Tuning an antibody Fv against the bacterial UPF0102 protein E2P02_13450

The surface this antibody covered on E2P02_13450 was an arginine-rich helix, the loop and strand that follow it, a neighbouring loop and the C-terminus. Nothing was measured at the bench: every structure and outcome here came from computational prediction.

Target sequence: MGLFDNFRFHHRFGRQDLGRHGERLAAKELRKRGYKILERRWRCRLGEIDLIAQDGDTLVIVEVKTRSRRDYGAPADAVDARKRRKLIQLAEAYLRARGLRDVIVRFDVVGVVCISGERPEITVLRSAFEA

Starting binder: VH: EVQLVESGGGLVQPGGSLRLSCAASGFTFSSYNMTWVRQAPGKGLEWVSYIHAYMRLIYYADSVKGRFTISRDNSKNTLYLQMNSLRAEDTAVYYCARISRDLFIIYLAVWGQGTLVTVSS VL: DIQMTQSPSSLSASVGDRVTITCQASQDIDSRLNWYQQKPGKAPKLLIYDASNLHTGVPSRFSGSGSGTDFTFTISSLQPEDIATYYCQQGWDYPWTFGQGTKVEIK

This is the structural model for those sequences.
């Protein structure tokens, strides 16, 4: 997060705060559902995973989508083929880095809607895709 | 020397089953994603199935989904393909291949010599 | 699935000729395209990976180029041992589909 302009700095600062707030809310909700949070914002040269969690015997790669308003009809939780591919690549990178093999992996999406003056709305889509 | 050797092919009647094996040597088998590719007589190459080394994540071509099961045994350096409910269109030479290590750049540099499966009444 | 279309399906050329094979993907696959050679009764052999990289031990008369959807494979001077079928294959997304093949023969 290096470079800013006046307008972009103001919006990026607000978006960074919203995104981090959304991730904290997502992590809190997942803990309520029995997940154990293992990593937040795990990075490698391929990109970043928002959350990594354990749900029973399953390692869960979590994508967090945070919004400040509701979108009509869009399944905020849908994962297109390009994103699916990237998440699989990032999951494999994580497992290589940790020396883990034969791991049951699941890919979840957590939608967080933060509207001013309202309680956050959190939706968890388990198994956004699977083998 | 890096080597893959398939076995278990043969003649089987429609509806029958076969189990193919692919013995790996000369490399750390447990570190590589693996795949099966088949080729019907006089035809081109068709991807069949793919298994991860690190994840319990498996993919199948639609034409074999529900009938074929890919598996691996890292302690025996062996890849397997269990083929059930075989059909005439499954007649092919079956190759195992080692997937490249690079996470972005997928290619198949190491192939076995193949094993023939013939499904005929 | 990403469709891979090769042209031509077959060709006949003389020793020493320049041979060109094209491969077209049904969507943008960046540079994620590989070329294989297959001789009768043998397993495929990787020649070129990621559009233009020559695999270890492959003669320099083989080359590849392209990106996006259009790719070209070239044999700069056809040799008798180059009689084979050549396949392109995309490594962009599952399933990693192959082209239908191009059979190369000597006149």
């Amino acid at each position: 997060m290096g470079l800013f302009d006046n307008f972009r700095f103001h919006h990026r600062f607000g978006r960074q705060d919203l995104g981090r707030h959304g991730e904290r809310l997502a992590a809190k909700e997942l803990r309520k559902r029995g997940y154990k949070i293992l990593e937040r914002r795990w990075r490698c040269r391929l990109g970043e995973i928002d959350l990594i969690a354990q749900d029973g015997d399953t390692l869960v790669i979590v994508e967090v989508k945070t919004r400040s308003r509701r979108d009509y009809g869009a399944p905020a939780d849908a994962v297109d083929a390009r994103k699916r591919r990237k998440l699989i690549q990032l999951a494999e990178a994580y497992l290589r880095a940790r020396g883990l093999r034969d791991v049951i992996v699941r890919f979840d999406v957590v939608g967080v809607v933060c509207i001013s003056g309202e309680r956050p709305e959190i939706t968890v889509l388990r198994s956004a895709f699977e083998a | 020397e890096v080597q893959l050797v398939e076995s278990g092919g043969g003649l089987v009647q429609p509806g029958g089953s076969l189990r193919l094996s692919c013995a790996a040597s000369g490399f750390t088998f447990s570190s590589y994603n693996m795949t099966w590719v088949r080729q019907a007589p006089g035809k081109g190459l068709e991807w069949v199935s793919y298994i991860h080394a690190y994840m319990r994540l498996i993919y199948y071509a639609d034409s074999v989904k529900g009938r074929f099961t890919i598996s691996r045994d890292n302690s025996k350096n062996t890849l397997y393909l269990q083929m059930n409910s075989l059909r005439a269109e499954d007649t092919a030479v079956y190759y195992c291949a080692r997937i490249s290590r690079d996470l972005f750049i997928i290619y198949l540099a190491v192939w076995g010599q193949g094993t023939l499966v013939t499904v005929s009444s | 699935d990403i469709q891979m279309t090769q042209s031509p399906s077959s060709l006949s050329a003389s020793v020493g000729d320049r041979v060109t094979i094209t491969c077209q993907a049904s969507q943008d696959i960046d540079s994620r395209l590989n070329w294989y050679q297959q001789k009768p009764g043998k397993a495929p052999k990787l020649l070129i990976y990621d559009a233009s990289n020559l695999h270890t031990g492959v003669p320099s008369r083989f080359s590849g180029s392209g990106s996006g959807t259009d790719f070209t494979f070239t044999i700069s001077s056809l040799q008798p041992e180059d009689i084979a079928t050549y396949y392109c294959q995309q490594g962009w997304d599952y399933p990693w589909t192959f082209g239908q093949g191009t059979k190369v023969e000597i006149k």

Binder residues carry HC (heavy chain) or LC (light chain), and all others are the target's. Numbering runs sequentially along each chain. At the start, HC CDR2 lay against target D102 and V103, HC CDR3 bridged L46 and the helix, and LC CDR3 met R84 and R85. Each variant was built on the best design so far, and its changes were dropped unless noted.

1. Adding HC Y54P and LC D93N made predicted binding far weaker. HC Y54 had rested against target E92, L95, R96 and R101 while hydrogen bonding, backbone to backbone, with D102 and V103. LC D93 had formed a salt bridge with R84. Proline lacks a backbone NH and asparagine lacks a charge, so either could explain why the variant could not be placed reliably.

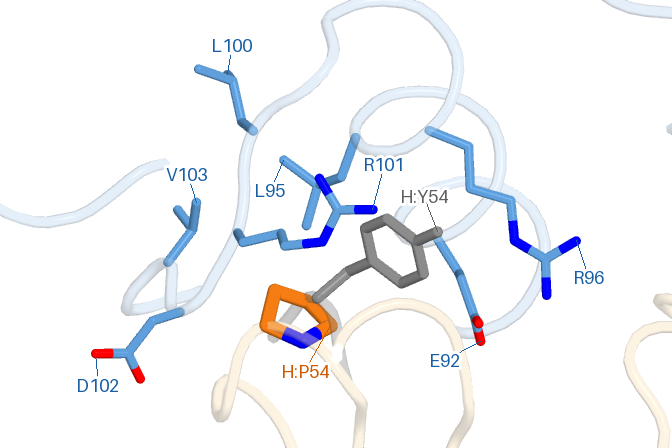
HC Y54P laid onto the earlier pose near target L95, R96 and D102, with the old side chain gray, the new one orange and the target blue. The close-ups each come from a single predicted structure, whose polar contacts are dashed; some don't hold up in repeat predictions, and the text doesn't count them.

2. Due to HC Y54I, the modelled interaction was severely undermined, leaving no dependable binding geometry. Hydrophobicity alone was evidently not enough here. Isoleucine branches close to the backbone, which may have spoiled the fit against target L95 and R96 or the adjoining backbone pairing.

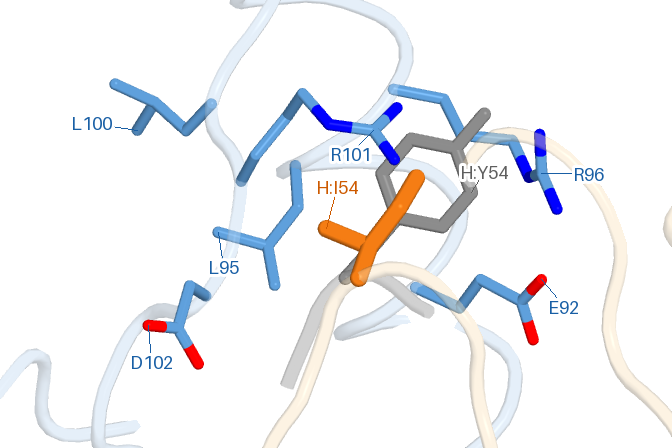
HC Y54I beside target E92, L95, R96 and R101.

3. The HC S30K and HC S31L variant, versus the best design so far, was predicted to bind far more weakly. Both serines had hydrogen bonded to target R101, HC S30 through its backbone. No convincing complex emerged, perhaps because lysine brought positive charge near that arginine or because leucine had no hydroxyl to offer.

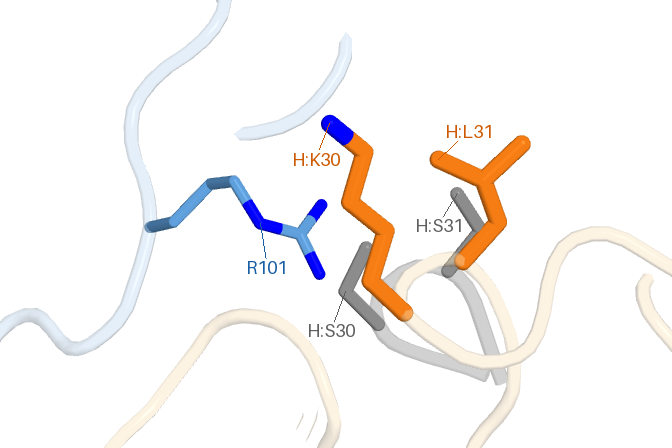
HC S30K and HC S31L beside target R101.

4. The takeaway for HC H52F with LC D93F: predicted binding improved. HC F52 gave up the histidine's hydrogen bond to target E92 and only grazed I88 and E92. LC F93 traded the R84 salt bridge for packing against A81 and R82. Elsewhere, HC Y54 gained a hydrogen bond to target R101 and LC Y94 reached I88, while HC R56 lost its packing on V103. Nonpolar contact may have outweighed the lost polar bonds, though neither change was tested alone. Both were carried forward.

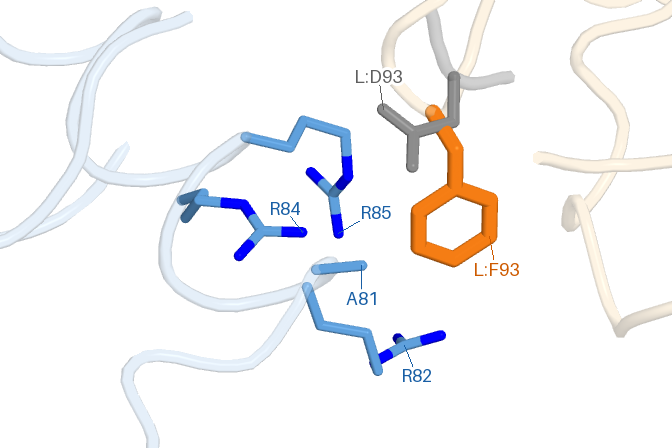
LC D93F among target A81, R82, R84 and R85.

5. In simulations of the complex, the HC S30P and HC N33G variant bound far less favorably than the best design so far. Its placement was uncertain. Glycine removed the side chain that had hydrogen bonded to target E92, and proline may have distorted the backbone that met target R101.

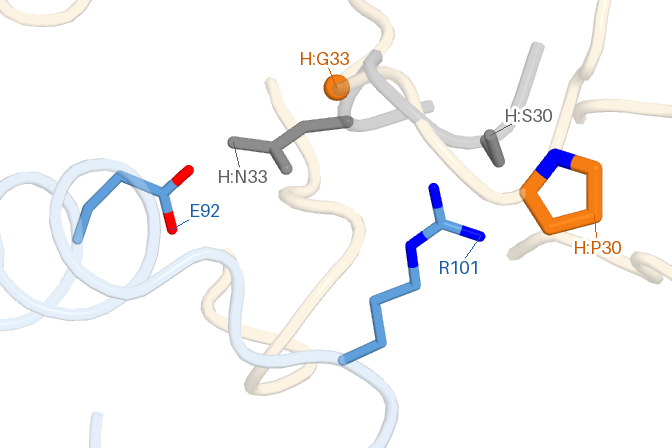
HC S30P and HC N33G with target E92 and R101.

6. Adding HC F52P and HC R101K made computed binding much weaker, with no trustworthy pose. HC F52 had touched the helix only lightly, but proline could have reshaped its loop. HC R101 had made a backbone hydrogen bond to target R96 despite their like charges, a mismatch lysine would not relieve.

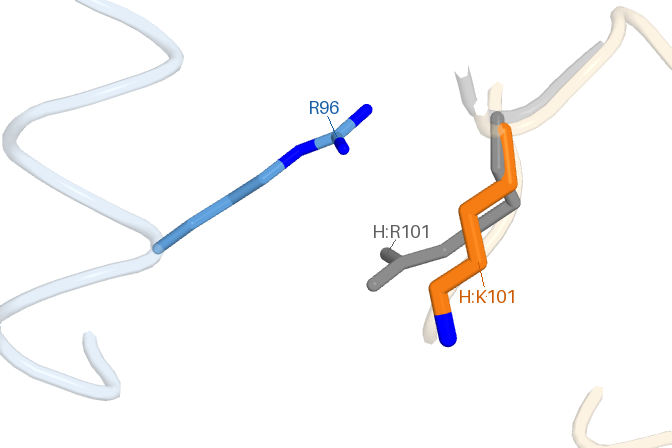
HC R101K laid onto the earlier pose beside target R96.

7. Due to HC S30Q and HC Y54M, the predicted interaction was badly undermined, and the binder found no clear seat. Both original residues had hydrogen bonded to target R101. Flexible methionine may have been a poor substitute for the ring against L95 and R96, but the glutamine could share the blame.

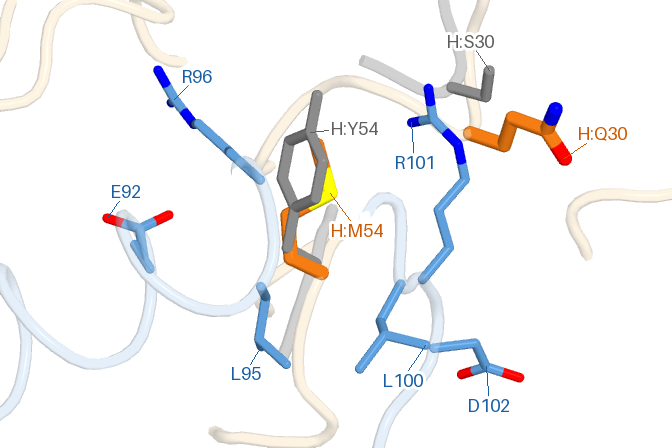
HC Y54M and HC S30Q near target L95, R96 and R101.

8. Set against the best design so far, the HC R56L and LC W92Y variant was expected to bind much more weakly. Leucine could not keep the arginine's salt bridge to target D102, and tyrosine offered a smaller ring where tryptophan had lain along R85. With no reliable structure, either explanation remained possible.

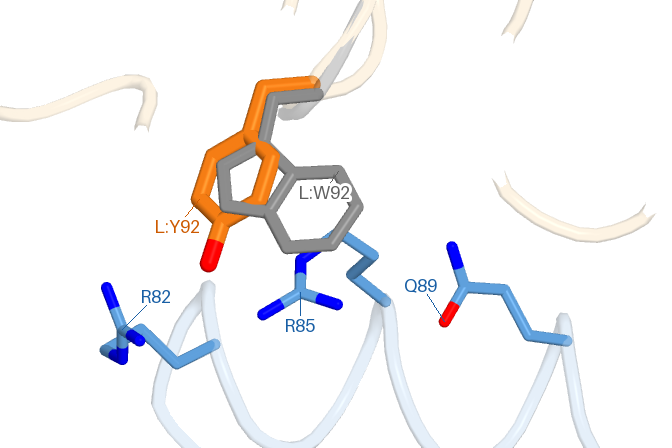
LC W92Y laid onto the earlier pose near target R82, R85 and Q89.

9. For LC D30E with LC Y94F, the takeaway was that modelled binding improved. LC D30 had made no lasting contact, whereas glutamate, one carbon longer, formed a salt bridge with target R82. LC F94 lost the tyrosine's contacts with R85 and I88, while HC F52 settled against E92 and HC Y59 against A131. The salt bridge was a plausible but unisolated cause. Both changes were kept.

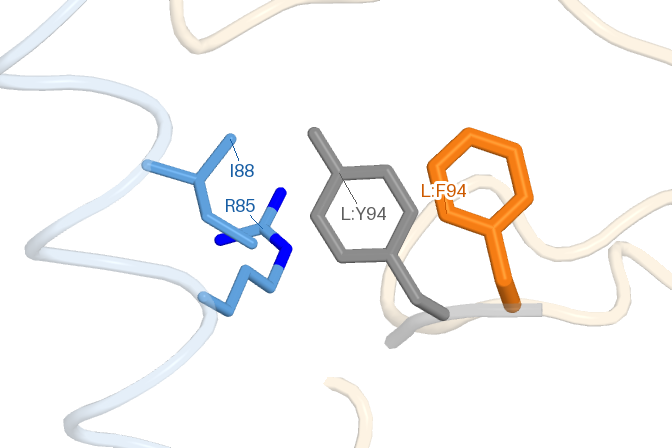
LC Y94F beside target R85 and I88.

10. In simulations, the HC A53K and HC L103S variant bound far less favorably and had no well-defined pose. HC L103 had nestled against target E92, A93 and R96, a patch that small, polar serine would probably leave uncovered. Lysine also added bulk where HC A53 had just brushed D102.

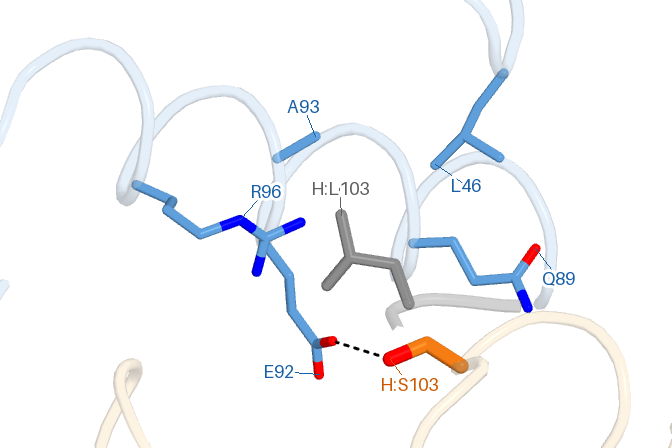
HC L103S among target L46, Q89, E92, A93 and R96.

11. Adding HC N33I and HC Y59G weakened predicted binding greatly, leaving the docking uncertain. Isoleucine could not reproduce the asparagine's hydrogen bond to target E92, and glycine removed the ring that had covered A131. Either loss could have mattered.

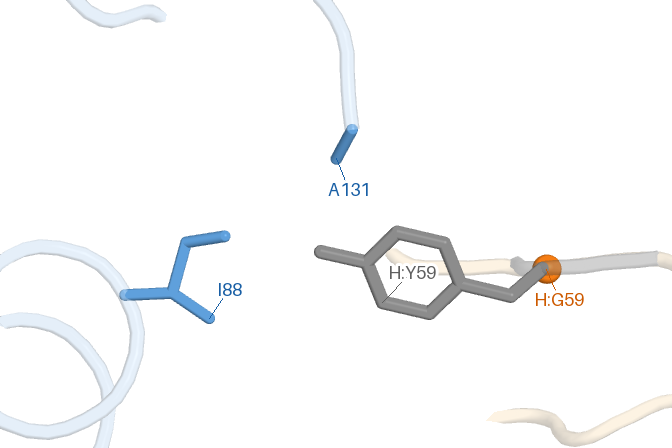
HC Y59G laid onto the earlier pose near target I88 and A131.

12. With HC Y54L and LC G91Q, the computed interaction was essentially undisturbed. Leucine lost the hydrogen bond to target R101 but preserved the packing on L95, R96 and R101 and the backbone pairing. LC Q91 hydrogen bonded to R85, which glycine had scarcely reached, and LC F93 also closed on R85. Leucine may have been an adequate substitute, or the LC gains may have masked a cost. Neither change was kept.

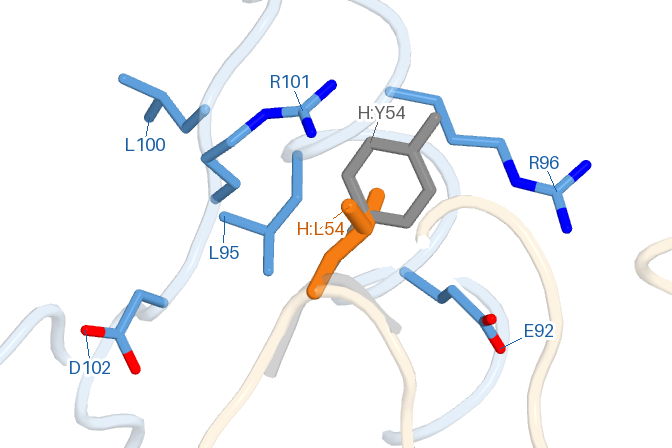
HC Y54L beside target L95, R96, R101 and D102.

13. The HC S30F and HC Y54Q variant, compared with the best design so far, was predicted to bind far more weakly. HC Q54 kept the backbone pairing and still met L95 and R96, but let go of target R101. HC F30 leaned on that arginine instead of hydrogen bonding to it, and HC S31 lost its bond too. Stripping target R101 of polar partners was a likely cost.

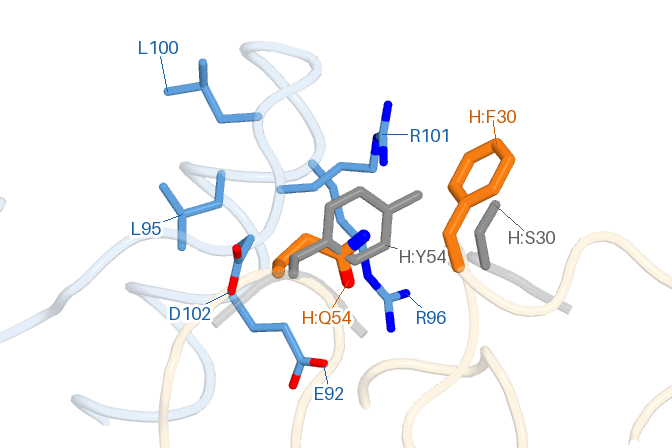
HC Y54Q and HC S30F near target L95, R96 and R101.

14. The takeaway for HC Y54R: predicted binding deteriorated sharply, and no credible complex formed. The tyrosine had sat against target L95, R96 and R101, so the new positive charge was probably repelled by the two arginines.

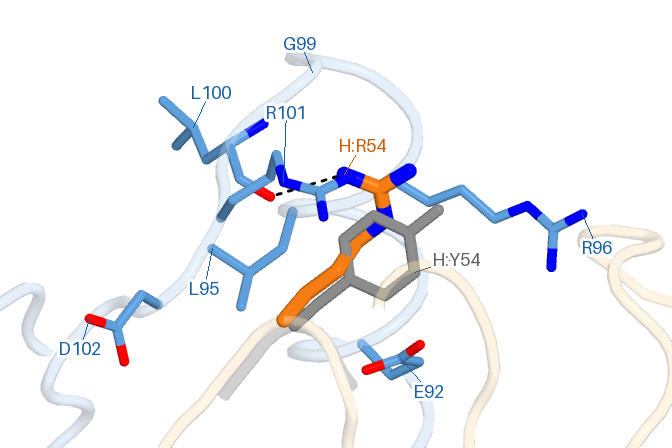
HC Y54R among target E92, L95, R96 and R101.

15. In the simulated complex, the HC Y59N and LC D28S variant bound much less favorably. HC N59 hardly reached target A131, LC S28 lost the aspartate's glancing contact with R82, and HC F52 came away from E92. Reduced packing and less negative charge may both have hurt, though these modest shifts did not fully explain so large a drop.

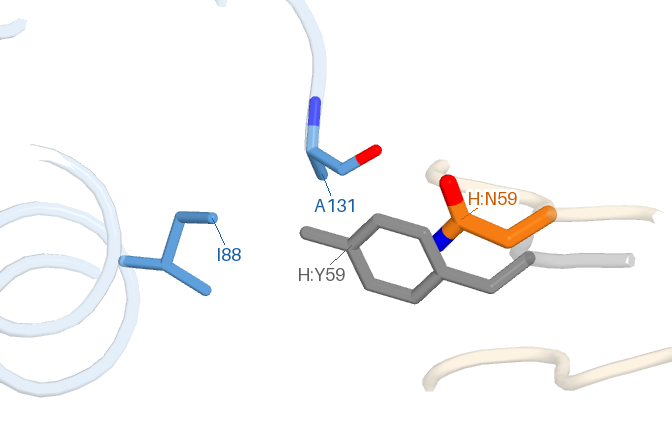
HC Y59N near target I88 and A131.

16. Adding HC F104P made predicted binding tighter. Phenylalanine had lain against target L46 and Q89; proline held on to L46 and made a backbone hydrogen bond to Q89. HC L103 exchanged its backbone bond to Q89 for one to R45 and shifted its packing from A93 to Q89, while HC R101 settled onto R96. Proline may have stiffened the loop in a better-fitting shape. The change was carried forward.

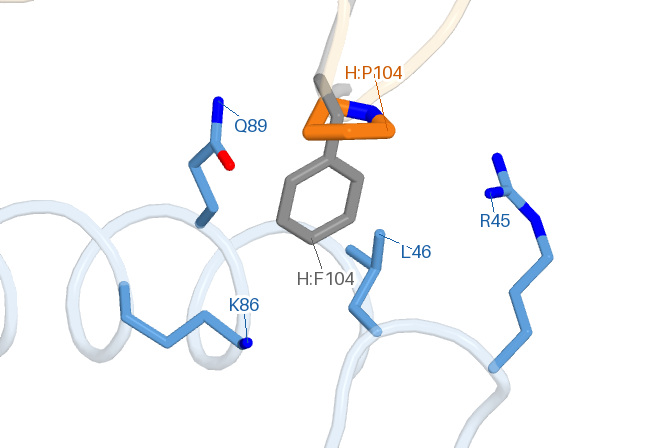
HC F104P among target R45, L46, K86 and Q89.

17. Due to HC P104F and HC I106L, the modelled interaction was undermined. Restoring phenylalanine brought back its packing on target Q89, but HC L103 lost its bond to R45 and HC R101 its packing on R96. HC L106 also lost the isoleucine's faint contacts with R85 and Q89. The reversal fitted a loop-shaping role for proline, though the leucine's share was unknown.

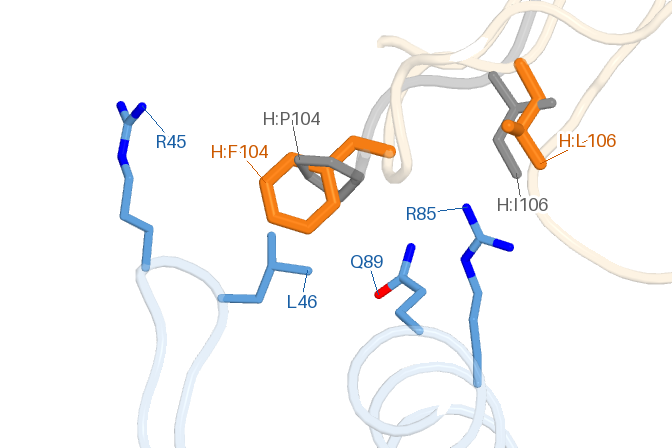
HC P104F and HC I106L with target R45, L46, R85 and Q89.

The best design overall was variant 16, carrying HC H52F, HC F104P, LC D30E, LC D93F and LC Y94F. It was predicted to bind far better than the starting design, with a confidently modelled interface.

Final binder: VH: EVQLVESGGGLVQPGGSLRLSCAASGFTFSSYNMTWVRQAPGKGLEWVSYIFAYMRLIYYADSVKGRFTISRDNSKNTLYLQMNSLRAEDTAVYYCARISRDLPIIYLAVWGQGTLVTVSS VL: DIQMTQSPSSLSASVGDRVTITCQASQDIESRLNWYQQKPGKAPKLLIYDASNLHTGVPSRFSGSGSGTDFTFTISSLQPEDIATYYCQQGWFFPWTFGQGTKVEIK

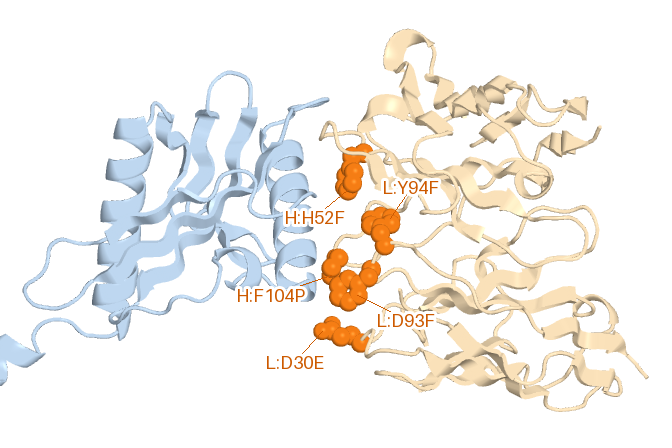
The whole final complex, with the target pale blue, the binder pale orange and side chains that differ from the start as orange spheres.

For this target, the predictions favored an HC CDR2 backbone paired with D102 and V103, with tyrosine at HC 54 against L95 and the flanking arginines. Leucine was tolerated there, though only tried alongside LC G91Q. They also favored proline at HC 104 beside target L46, the one gain traced to a single change.

On the weaker evidence of paired changes, they favored serines at HC 30 and 31 for target R101, asparagine at HC 33 for E92, arginine at HC 56 for D102, and acidic side chains at LC 28 and 30 for R82. The preferred packing came from leucine at HC 103 and aromatic rings at HC 52, HC 59, LC 92 and LC 93.

The clearest things to avoid were isoleucine and arginine at HC 54. Variants that put proline at HC 30, 52 or 54, or took hydrogen-bonding partners away from target R101 by replacing the HC CDR1 serines, were also predicted to fare poorly.